Engineer: The target is a Nudix hydrolase domain-containing protein from Streptomyces.

Target sequence: MLTTINRSPIPITFHVLATTQTNHMLMVRGTREDGQEGWVLPHGQVPEGRDIILAAREAFLEATGCERTLSEVLAVTPTTDDEGTLNGLTYVLDGGVLPQLPSRDPRDGAGWVPMRELYEPPALYQYAIIAAGQRRRLPLLVNADRPESAFV

Starting binder sequence: SSPRELLREGLLKMKDDKSISKILDLKLKHFLKDDAKAIMEAFDKFLAEPTKENFREVIEVAKDVYARHPEDDYVDNTFVFIQFAGWFVLAQ

Co-folded model of the target and the binder:
Amino acid sequence: MLTTINRSPIPITFHVLATTQTNHMLMVRGTREDGQEGWVLPHGQVPEGRDIILAAREAFLEATGCERTLSEVLAVTPTTDDEGTLNGLTYVLDGGVLPQLPSRDPRDGAGWVPMRELYEPPALYQYAIIAAGQRRRLPLLVNADRPESAFV
Amino acid sequence: SSPRELLREGLLKMKDDKSISKILDLKLKHFLKDDAKAIMEAFDKFLAEPTKENFREVIEVAKDVYARHPEDDYVDNTFVFIQFAGWFVLAQ
Repeated sequence: MLTTINRSPIPITFHVLATTQTNHMLMVRGTREDGQEGWVLPHGQVPEGRDIILAAREAFLEATGCERTLSEVLAVTPTTDDEGTLNGLTYVLDGGVLPQLPSRDPRDGAGWVPMRELYEPPALYQYAIIAAGQRRRLPLLVNADRPESAFV
Repeated sequence: SSPRELLREGLLKMKDDKSISKILDLKLKHFLKDDAKAIMEAFDKFLAEPTKENFREVIEVAKDVYARHPEDDYVDNTFVFIQFAGWFVLAQ
């Protein structure tokens, strides 16, 4: 019998890009890539064995007070370790484009940030923002099908 | 067409340096002549040598124009287009 290499599940991370027709982006207070506090996209990690759309919906609601079905992908980036082995997968999910700022304030620690205030966002944000503006997105599939969570 | 519809149309047509330059030139027709010239000159320099430093100069010029017209939707949407176009060019 062949010895099976026991490996930990690959971490799956998501970010959510929700914007308005008035050029605002929904963000949360958090730690930026440079280690400083600032605005970052709502994000989280998919718990092992959980549906990514439901996990992202729950994390987005908890972080912002907003509820969206997050069934489409704007960008995806694998990450690798120093040996080139896949060690992570990050999605940016489409939170949609609202016609105007919502009347309800987001949760404390979240805010609708004018896009003109985004001087040098991370490259992943830039790719996702361009894709959303160009209306380029893909359905999120599980086993080559739309999961039930895409329809809630 | 509203300024927001023009932004969306520009983003959908953005393919390469030529298309970006053409779209920006059309958007700048609604600006004061000197402002349009300053932005286009900075942007042309950026397209000729697409570095983060040259892009920062484009942004600084555009910020100056925006600061003098803070409630003008056309100016705001053009600034957002410049941000997107700059990121697109740098990603090439």

Analyst: None of these binders has been made or tested; all structures and binding effects are predictions.

Engineer: Is the variant with Val80Thr and Gln83Trp worse at binding than the starting sequence?

Analyst: Yes, it is predicted to be far worse. In the binder's fifth helix, Val80 rests against target Asn23, and Gln83 hydrogen-bonds to the backbone of target Met115 and Leu118. The variant has no reliable bound arrangement. Tryptophan may be unable to replace those bonds, though the two mutations aren't separated.

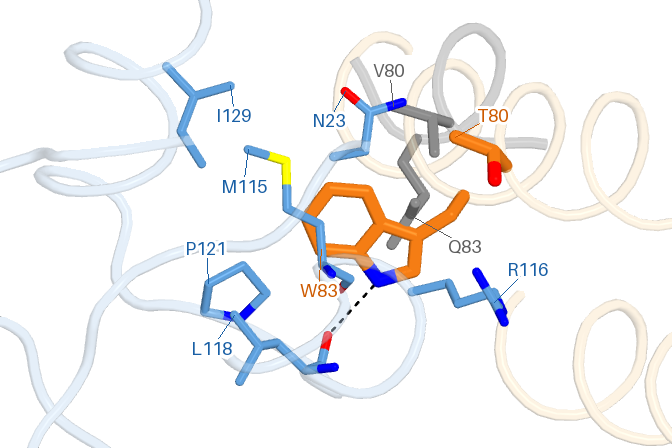
Gln83Trp and Val80Thr near target Asn23, Met115 and Leu118, with old side chains gray, new ones orange and target residues blue. In every panel, a dashed line is a polar contact in that particular model; only those that persist from model to model count as bonds in the text.

Engineer: Is Arg8Glu harmful or helpful to the complex?

Analyst: Helpful, by a large predicted margin, so this becomes the parent sequence. Arg8, in the binder's first helix, puts a positive charge beside target Arg135. Glutamate forms a salt bridge instead, probably relieving repulsion. The binder's Ser2 and Pro3 also reach target Gln21 and Thr22, while its Asn77 and Val80 let go of target Asn23.

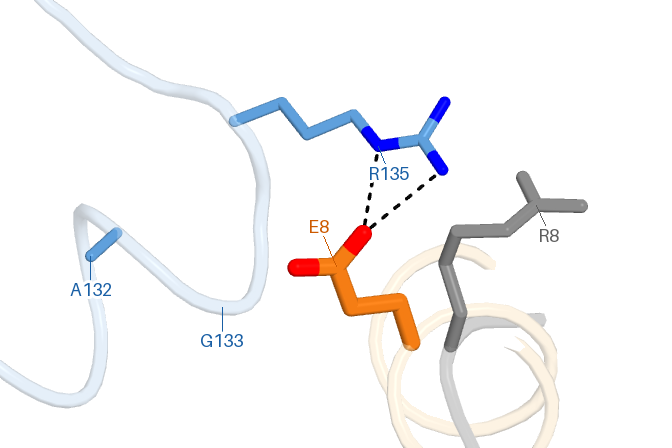
Arg8Glu beside target Ala132, Gly133 and Arg135.

Engineer: Pick the word for the Leu12Glu variant's binding: stronger or weaker?

Analyst: Weaker, as modelled. Leu12, in the first helix, lies against target Gln134 and Arg135. Glutamate trades that packing for another salt bridge to Arg135, and contacts elsewhere shift from target Gln21 and Thr22 toward Asn23. With binder Glu8 already nearby, a second acid may cost more than it returns. Leucine stays.

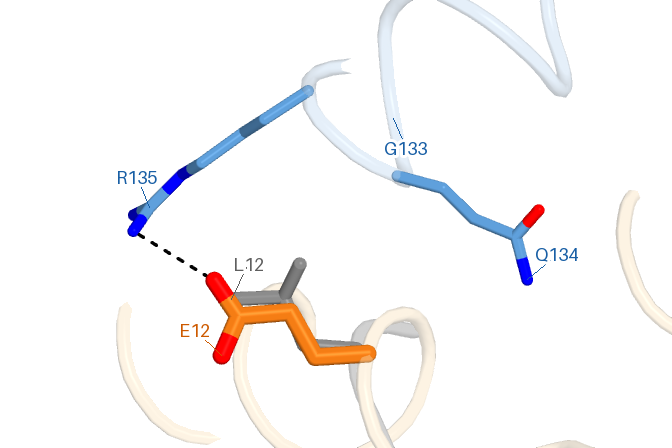
Leu12Glu beside target Gly133, Gln134 and Arg135.

Engineer: Give me a call on Lys27Met with Glu60Gln: keep, cut, or indifferent?

Analyst: Keep; predicted binding improves, and both join the parent sequence. These positions, in the second and fourth helices, make no lasting target contact before or after. Binder Arg4, Asp76 and Asn77 gain hydrogen bonds to target Asn23 as binder Ser2 and Pro3 disengage. Leu12Glu produces that same shift, however, so the contacts don't explain the gain.

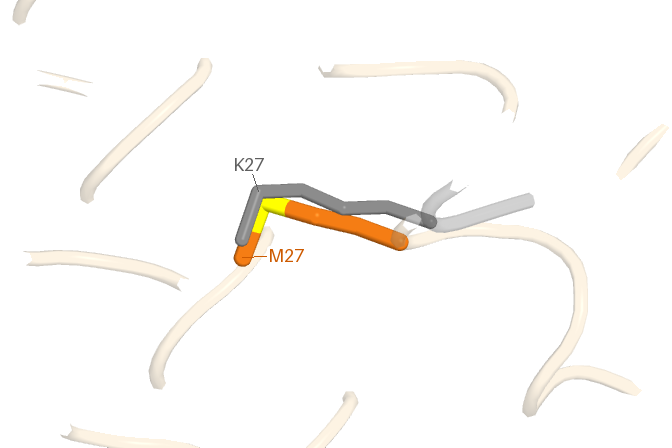
Lys27Met, with no target residue close enough to show.

Engineer: True or false: with Glu8His and Phe79Gln, the binder no longer binds as well as the parent sequence.

Analyst: True, it is predicted to bind far less well. His8 still touches and hydrogen-bonds to target Arg135, but the salt bridge is gone. In the fifth helix, Gln79 only grazes target Arg116, where phenylalanine offers a broad packing face. Binder Arg4 also loses its bond to target Asn23. Either mutation could be responsible, and neither is kept.

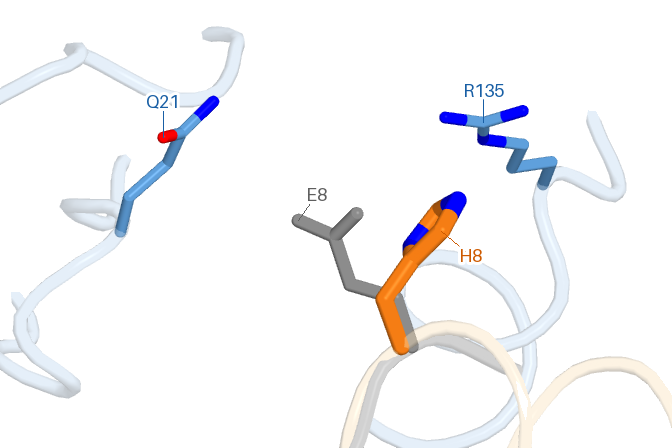
Glu8His near target Gln21 and Arg135.

Engineer: Is Leu12Phe with Tyr66Glu expected to enhance or reduce affinity?

Analyst: It is expected to reduce it, so the pair is dropped. Phe12 retains leucine's contacts with target Gln134 and Arg135, while the bridge to Arg135 passes from binder Glu8 to Glu9. In the fourth helix, Tyr66 both hydrogen-bonds to and lies against target Arg116; glutamate offers a salt bridge instead. Charge may not make up for the lost ring, but the bulkier Phe12 could also matter.

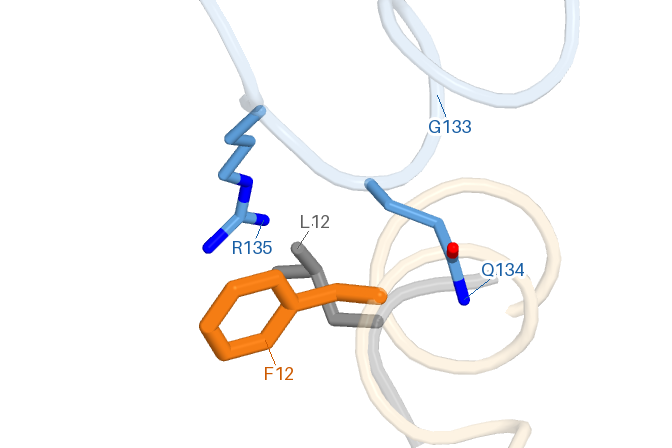
Leu12Phe beside target Gly133, Gln134 and Arg135.

Engineer: Is the Arg56His variant worse at binding than the parent sequence?

Analyst: Yes, the prediction is worse. Arg56 reaches from the fourth helix to form a salt bridge with target Glu120. Histidine, shorter and mostly uncharged, merely brushes target Tyr119. The missing bridge is the likely cost, and arginine stays.

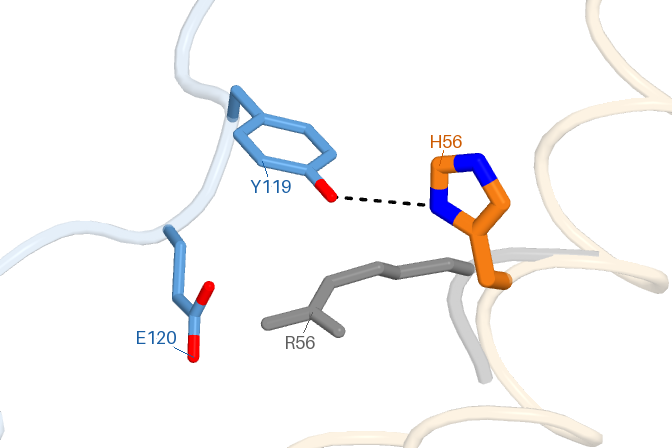
Arg56His near target Tyr119 and Glu120.

Engineer: Are Leu12Glu and Gln83Tyr together harmful or helpful?

Analyst: Harmful, severely so in the prediction. The variant has no dependable placement on the target, whereas the parent sequence sets Leu12 against target Gln134 and Arg135 and bonds Gln83 to the backbone of target Met115. Leu12Glu alone does less damage in an earlier parent sequence, which suggests tyrosine adds to the harm.

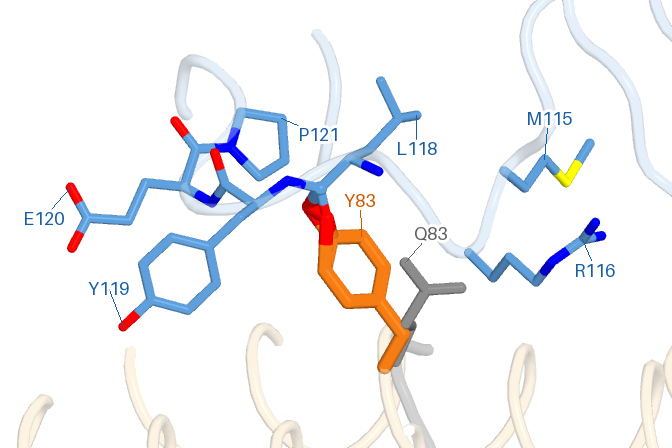
Gln83Tyr near target Met115, Arg116, Leu118 and Tyr119.

Engineer: Stronger or weaker with Arg4Asp and Phe88Met?

Analyst: Predicted binding is weaker, so neither is kept. Arg4, in the first helix, lies along target Gln21 and hydrogen-bonds to Asn23; the short aspartate hardly reaches Gln21. In the fifth helix, Met88 preserves phenylalanine's contact with target Ile130. Binder Trp87 and Glu8 add packing against target Ile130 and Arg135, respectively. The contacts point toward position 4 as the cause, without isolating it.

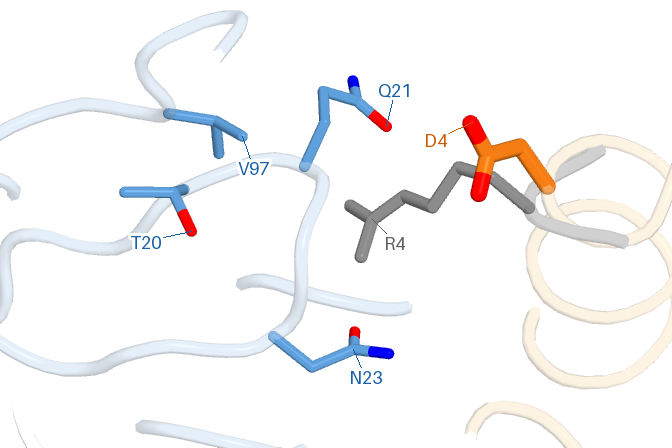
Arg4Asp near target Thr20, Gln21, Asn23 and Val97.

Engineer: Your call on Glu8Asp: keep, cut, or indifferent?

Analyst: Indifferent; computed binding is about flat, and Glu8 stays. Aspartate is one carbon shorter, loses the salt bridge and only skims target Gln21 and Arg135. Meanwhile, binder Arg4 gains hydrogen bonds to the backbone of target Thr20 and Gln21. Those may compensate, or a nearby negative charge may matter more than the bridge itself.

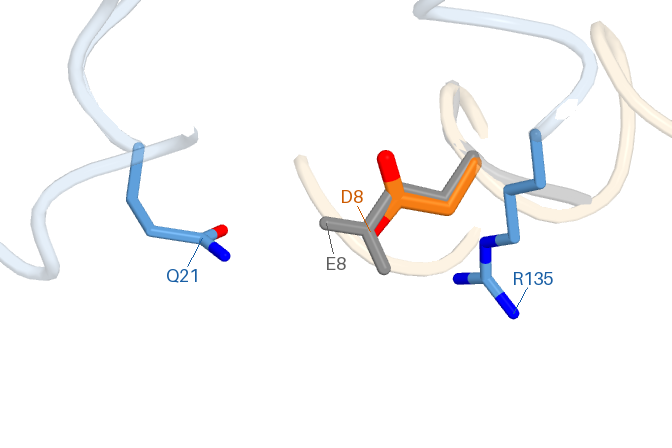
Glu8Asp near target Gln21 and Arg135.

Engineer: True or false: with Arg4Leu and Glu8Trp, binding falls short of the parent sequence.

Analyst: True, far short in the prediction. Leu4 still touches target Gln21 but cannot hydrogen-bond to Asn23. Trp8 settles against target Gly133, giving up the bridge to Arg135, and binder Leu11 loses its backbone bond to target Gln134. Together, the hydrophobic replacements seem to be poor substitutes for these polar interactions.

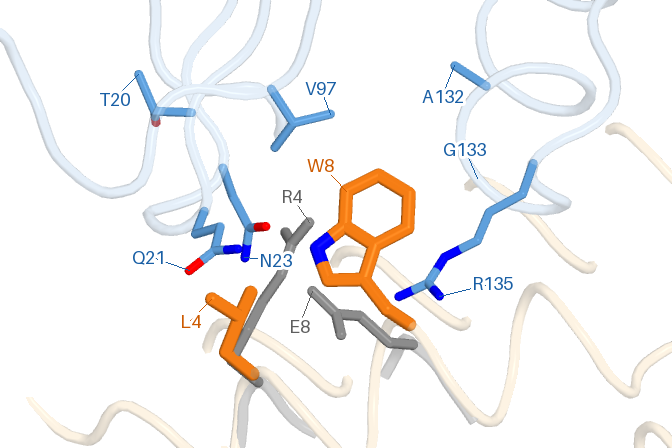
Arg4Leu and Glu8Trp near target Gln21, Asn23, Gly133 and Arg135.

Engineer: Is Phe84Ile expected to be affinity-enhancing or affinity-reducing?

Analyst: Expected to be enhancing, and it enters the parent sequence. Phe84, in the fifth helix, sits against target Met115, Ile129 and Ile130. Isoleucine retains only the latter two. A compact, branched side chain may fit this hydrophobic patch more comfortably, although the contacts alone don't show why it helps.

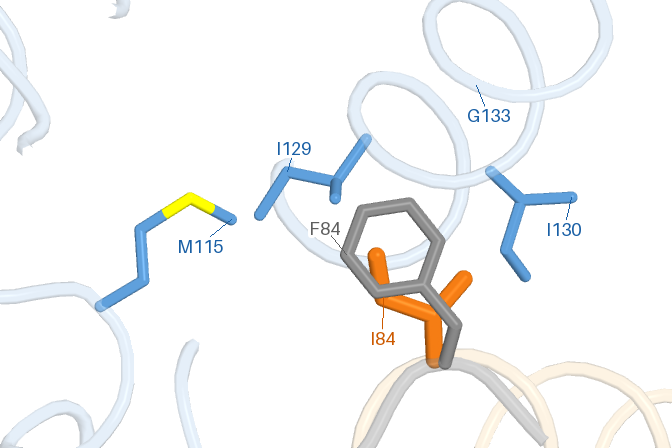
Phe84Ile near target Met115, Ile129 and Ile130.

Engineer: Does the Gln83Glu variant bind worse than the parent sequence?

Analyst: Yes, far worse as predicted, with no trustworthy bound structure. Glutamine's amide can donate a hydrogen bond to the backbone of target Met115. Glutamate is nearly the same size but cannot donate, and its charge is costly to bury. That suggests the position needs the amide's chemistry as well as a suitable size.

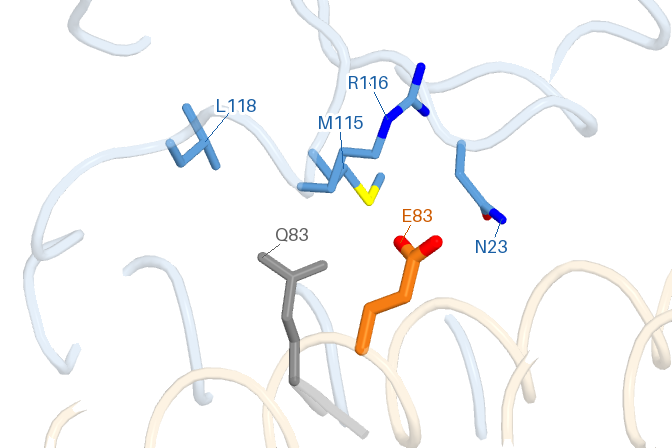
Gln83Glu near target Asn23, Met115, Arg116 and Leu118.

Engineer: Does Lys63Ile harm or help the complex?

Analyst: It is predicted to harm it greatly. Lys63, in the fourth helix, has no persistent target contact, yet with isoleucine the binder's placement becomes uncertain. The contacts don't account for this; an effect on the binder's own structure is one possibility. Lysine stays.

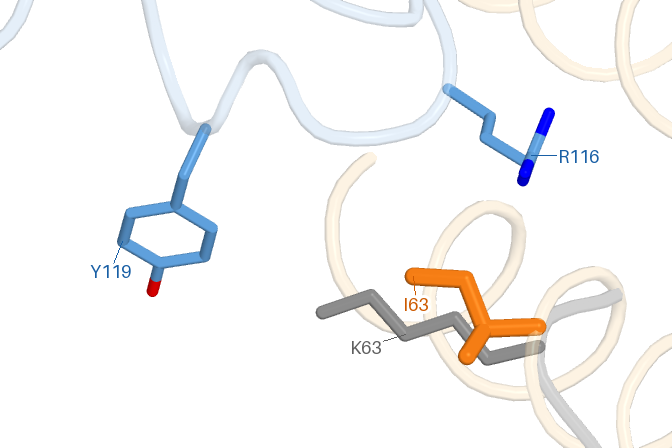
Lys63Ile near target Arg116 and Tyr119, with the variant overlaid on the parent sequence's pose.

Engineer: Which word fits binding with Glu57Ala and Phe79Leu: stronger or weaker?

Analyst: Neither; the predictions are about equal, and the parent sequence stands. Position 57, in the fourth helix, has no regular target partner either way. Leu79 lies against target Arg116 as phenylalanine does, so an aromatic ring appears unnecessary there.

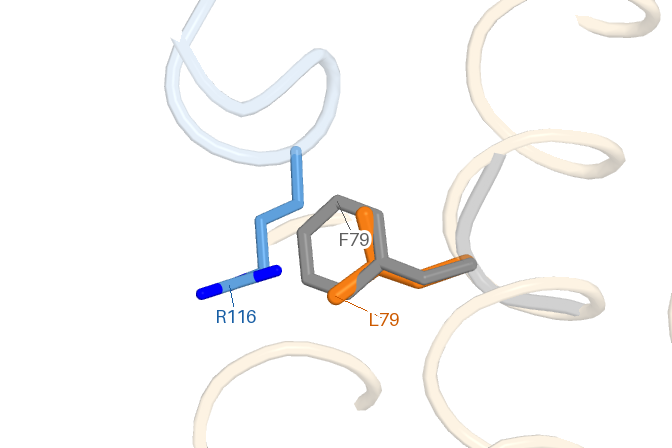
Phe79Leu beside target Arg116.

Engineer: Keep, cut, or indifferent on Leu11Val with Phe88Arg?

Analyst: Indifferent; modelled binding is roughly level, so neither carries forward. In the first helix, Val11 preserves leucine's packing against target Gly133 and its backbone bond to target Gln134. Arg88 only grazes target Ile130 and Gln134, giving up phenylalanine's closer fit to Ile130, and binder Glu8 loses its bridge. These losses appear tolerable in this combination.

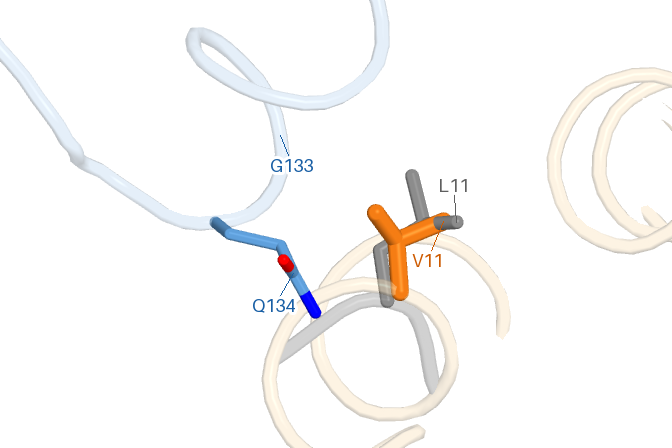
Leu11Val beside target Gly133 and Gln134.

Engineer: True or false: with Phe88Tyr, the binder no longer holds the target as well.

Analyst: False; it is predicted to bind about as well. Both rings rest against target Ile130, and the added hydroxyl gains no evident partner. Phe88 remains.

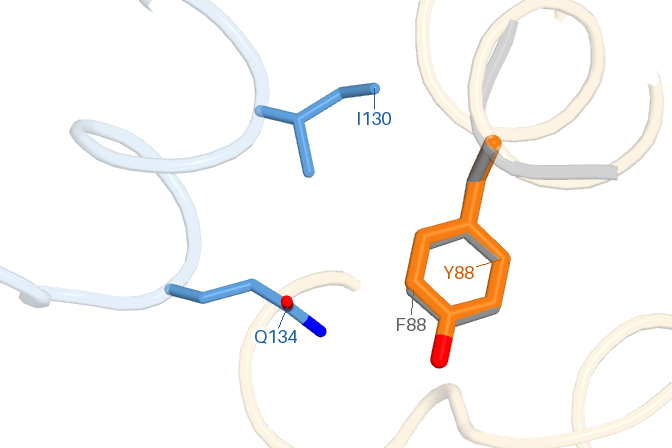
Phe88Tyr near target Ile130 and Gln134.

Engineer: Is Leu12Ala expected to raise or lower affinity?

Analyst: It is expected to do neither, so Leu12 stays. Alanine loses the packing against target Gln134 but still touches Arg135, and its backbone hydrogen-bonds to that of target Gly133. Binder Glu8 loses its bridge. The new bond may offset these losses.

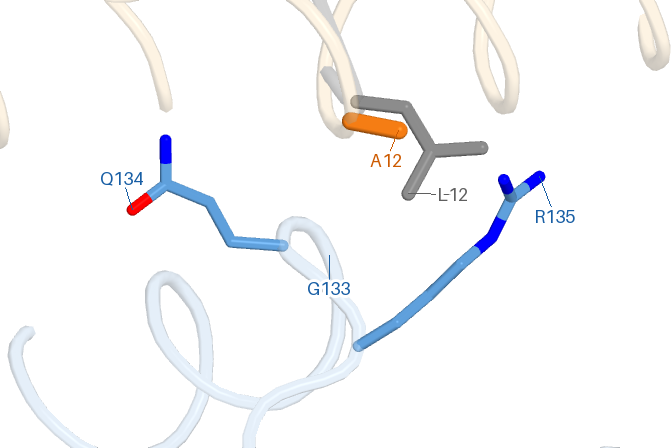
Leu12Ala beside target Gly133, Gln134 and Arg135.

Engineer: Which sequence is best overall?

Analyst: The one carrying Arg8Glu, Lys27Met, Glu60Gln and Phe84Ile. Its predicted binding is far better than the start's, and its interface is modelled with confidence.

Final sequence: SSPRELLEEGLLKMKDDKSISKILDLMLKHFLKDDAKAIMEAFDKFLAEPTKENFREVIQVAKDVYARHPEDDYVDNTFVFIQIAGWFVLAQ

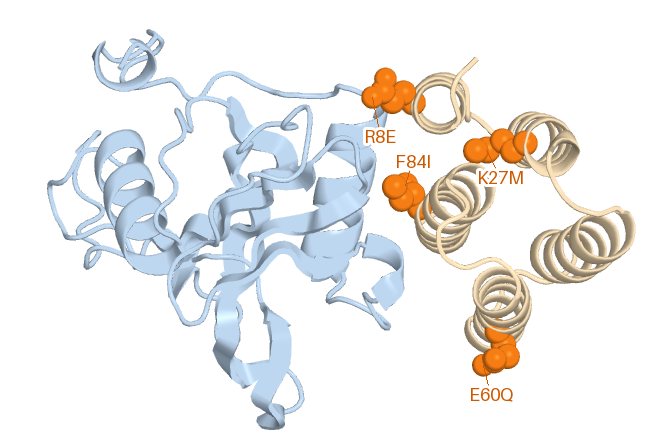
The final complex, with the target pale blue, the binder pale orange and side chains that differ from the start as orange spheres.

Engineer: What does this target want from a binder?

Analyst: The predictions favor a fifth helix with Gln83 bonding to the backbone of target Met115, and a compact hydrophobic Ile84 against target Ile129 and Ile130. They also favor complementary charges: an acid at binder position 8 near target Arg135, even without a direct bridge, and Arg56 facing target Glu120. Binder Arg4, at target Gln21 and Asn23, and binder Tyr66, at target Arg116, look worth retaining, though that evidence comes from paired mutations. The binder's Asp76 and Trp87 also engage the target, but no variant probes them.

There is more freedom at binder positions 79, where leucine or phenylalanine serves, 11, which accepts valine, 12, which accepts alanine, and 88, which accepts tyrosine. The predictions argue against arginine at 8, glutamate at 12, and acidic or probably bulky aromatic residues at 83. Residues without lasting target contacts matter too: keeping Lys63 is favored, as is the pairing of Met27 with Gln60.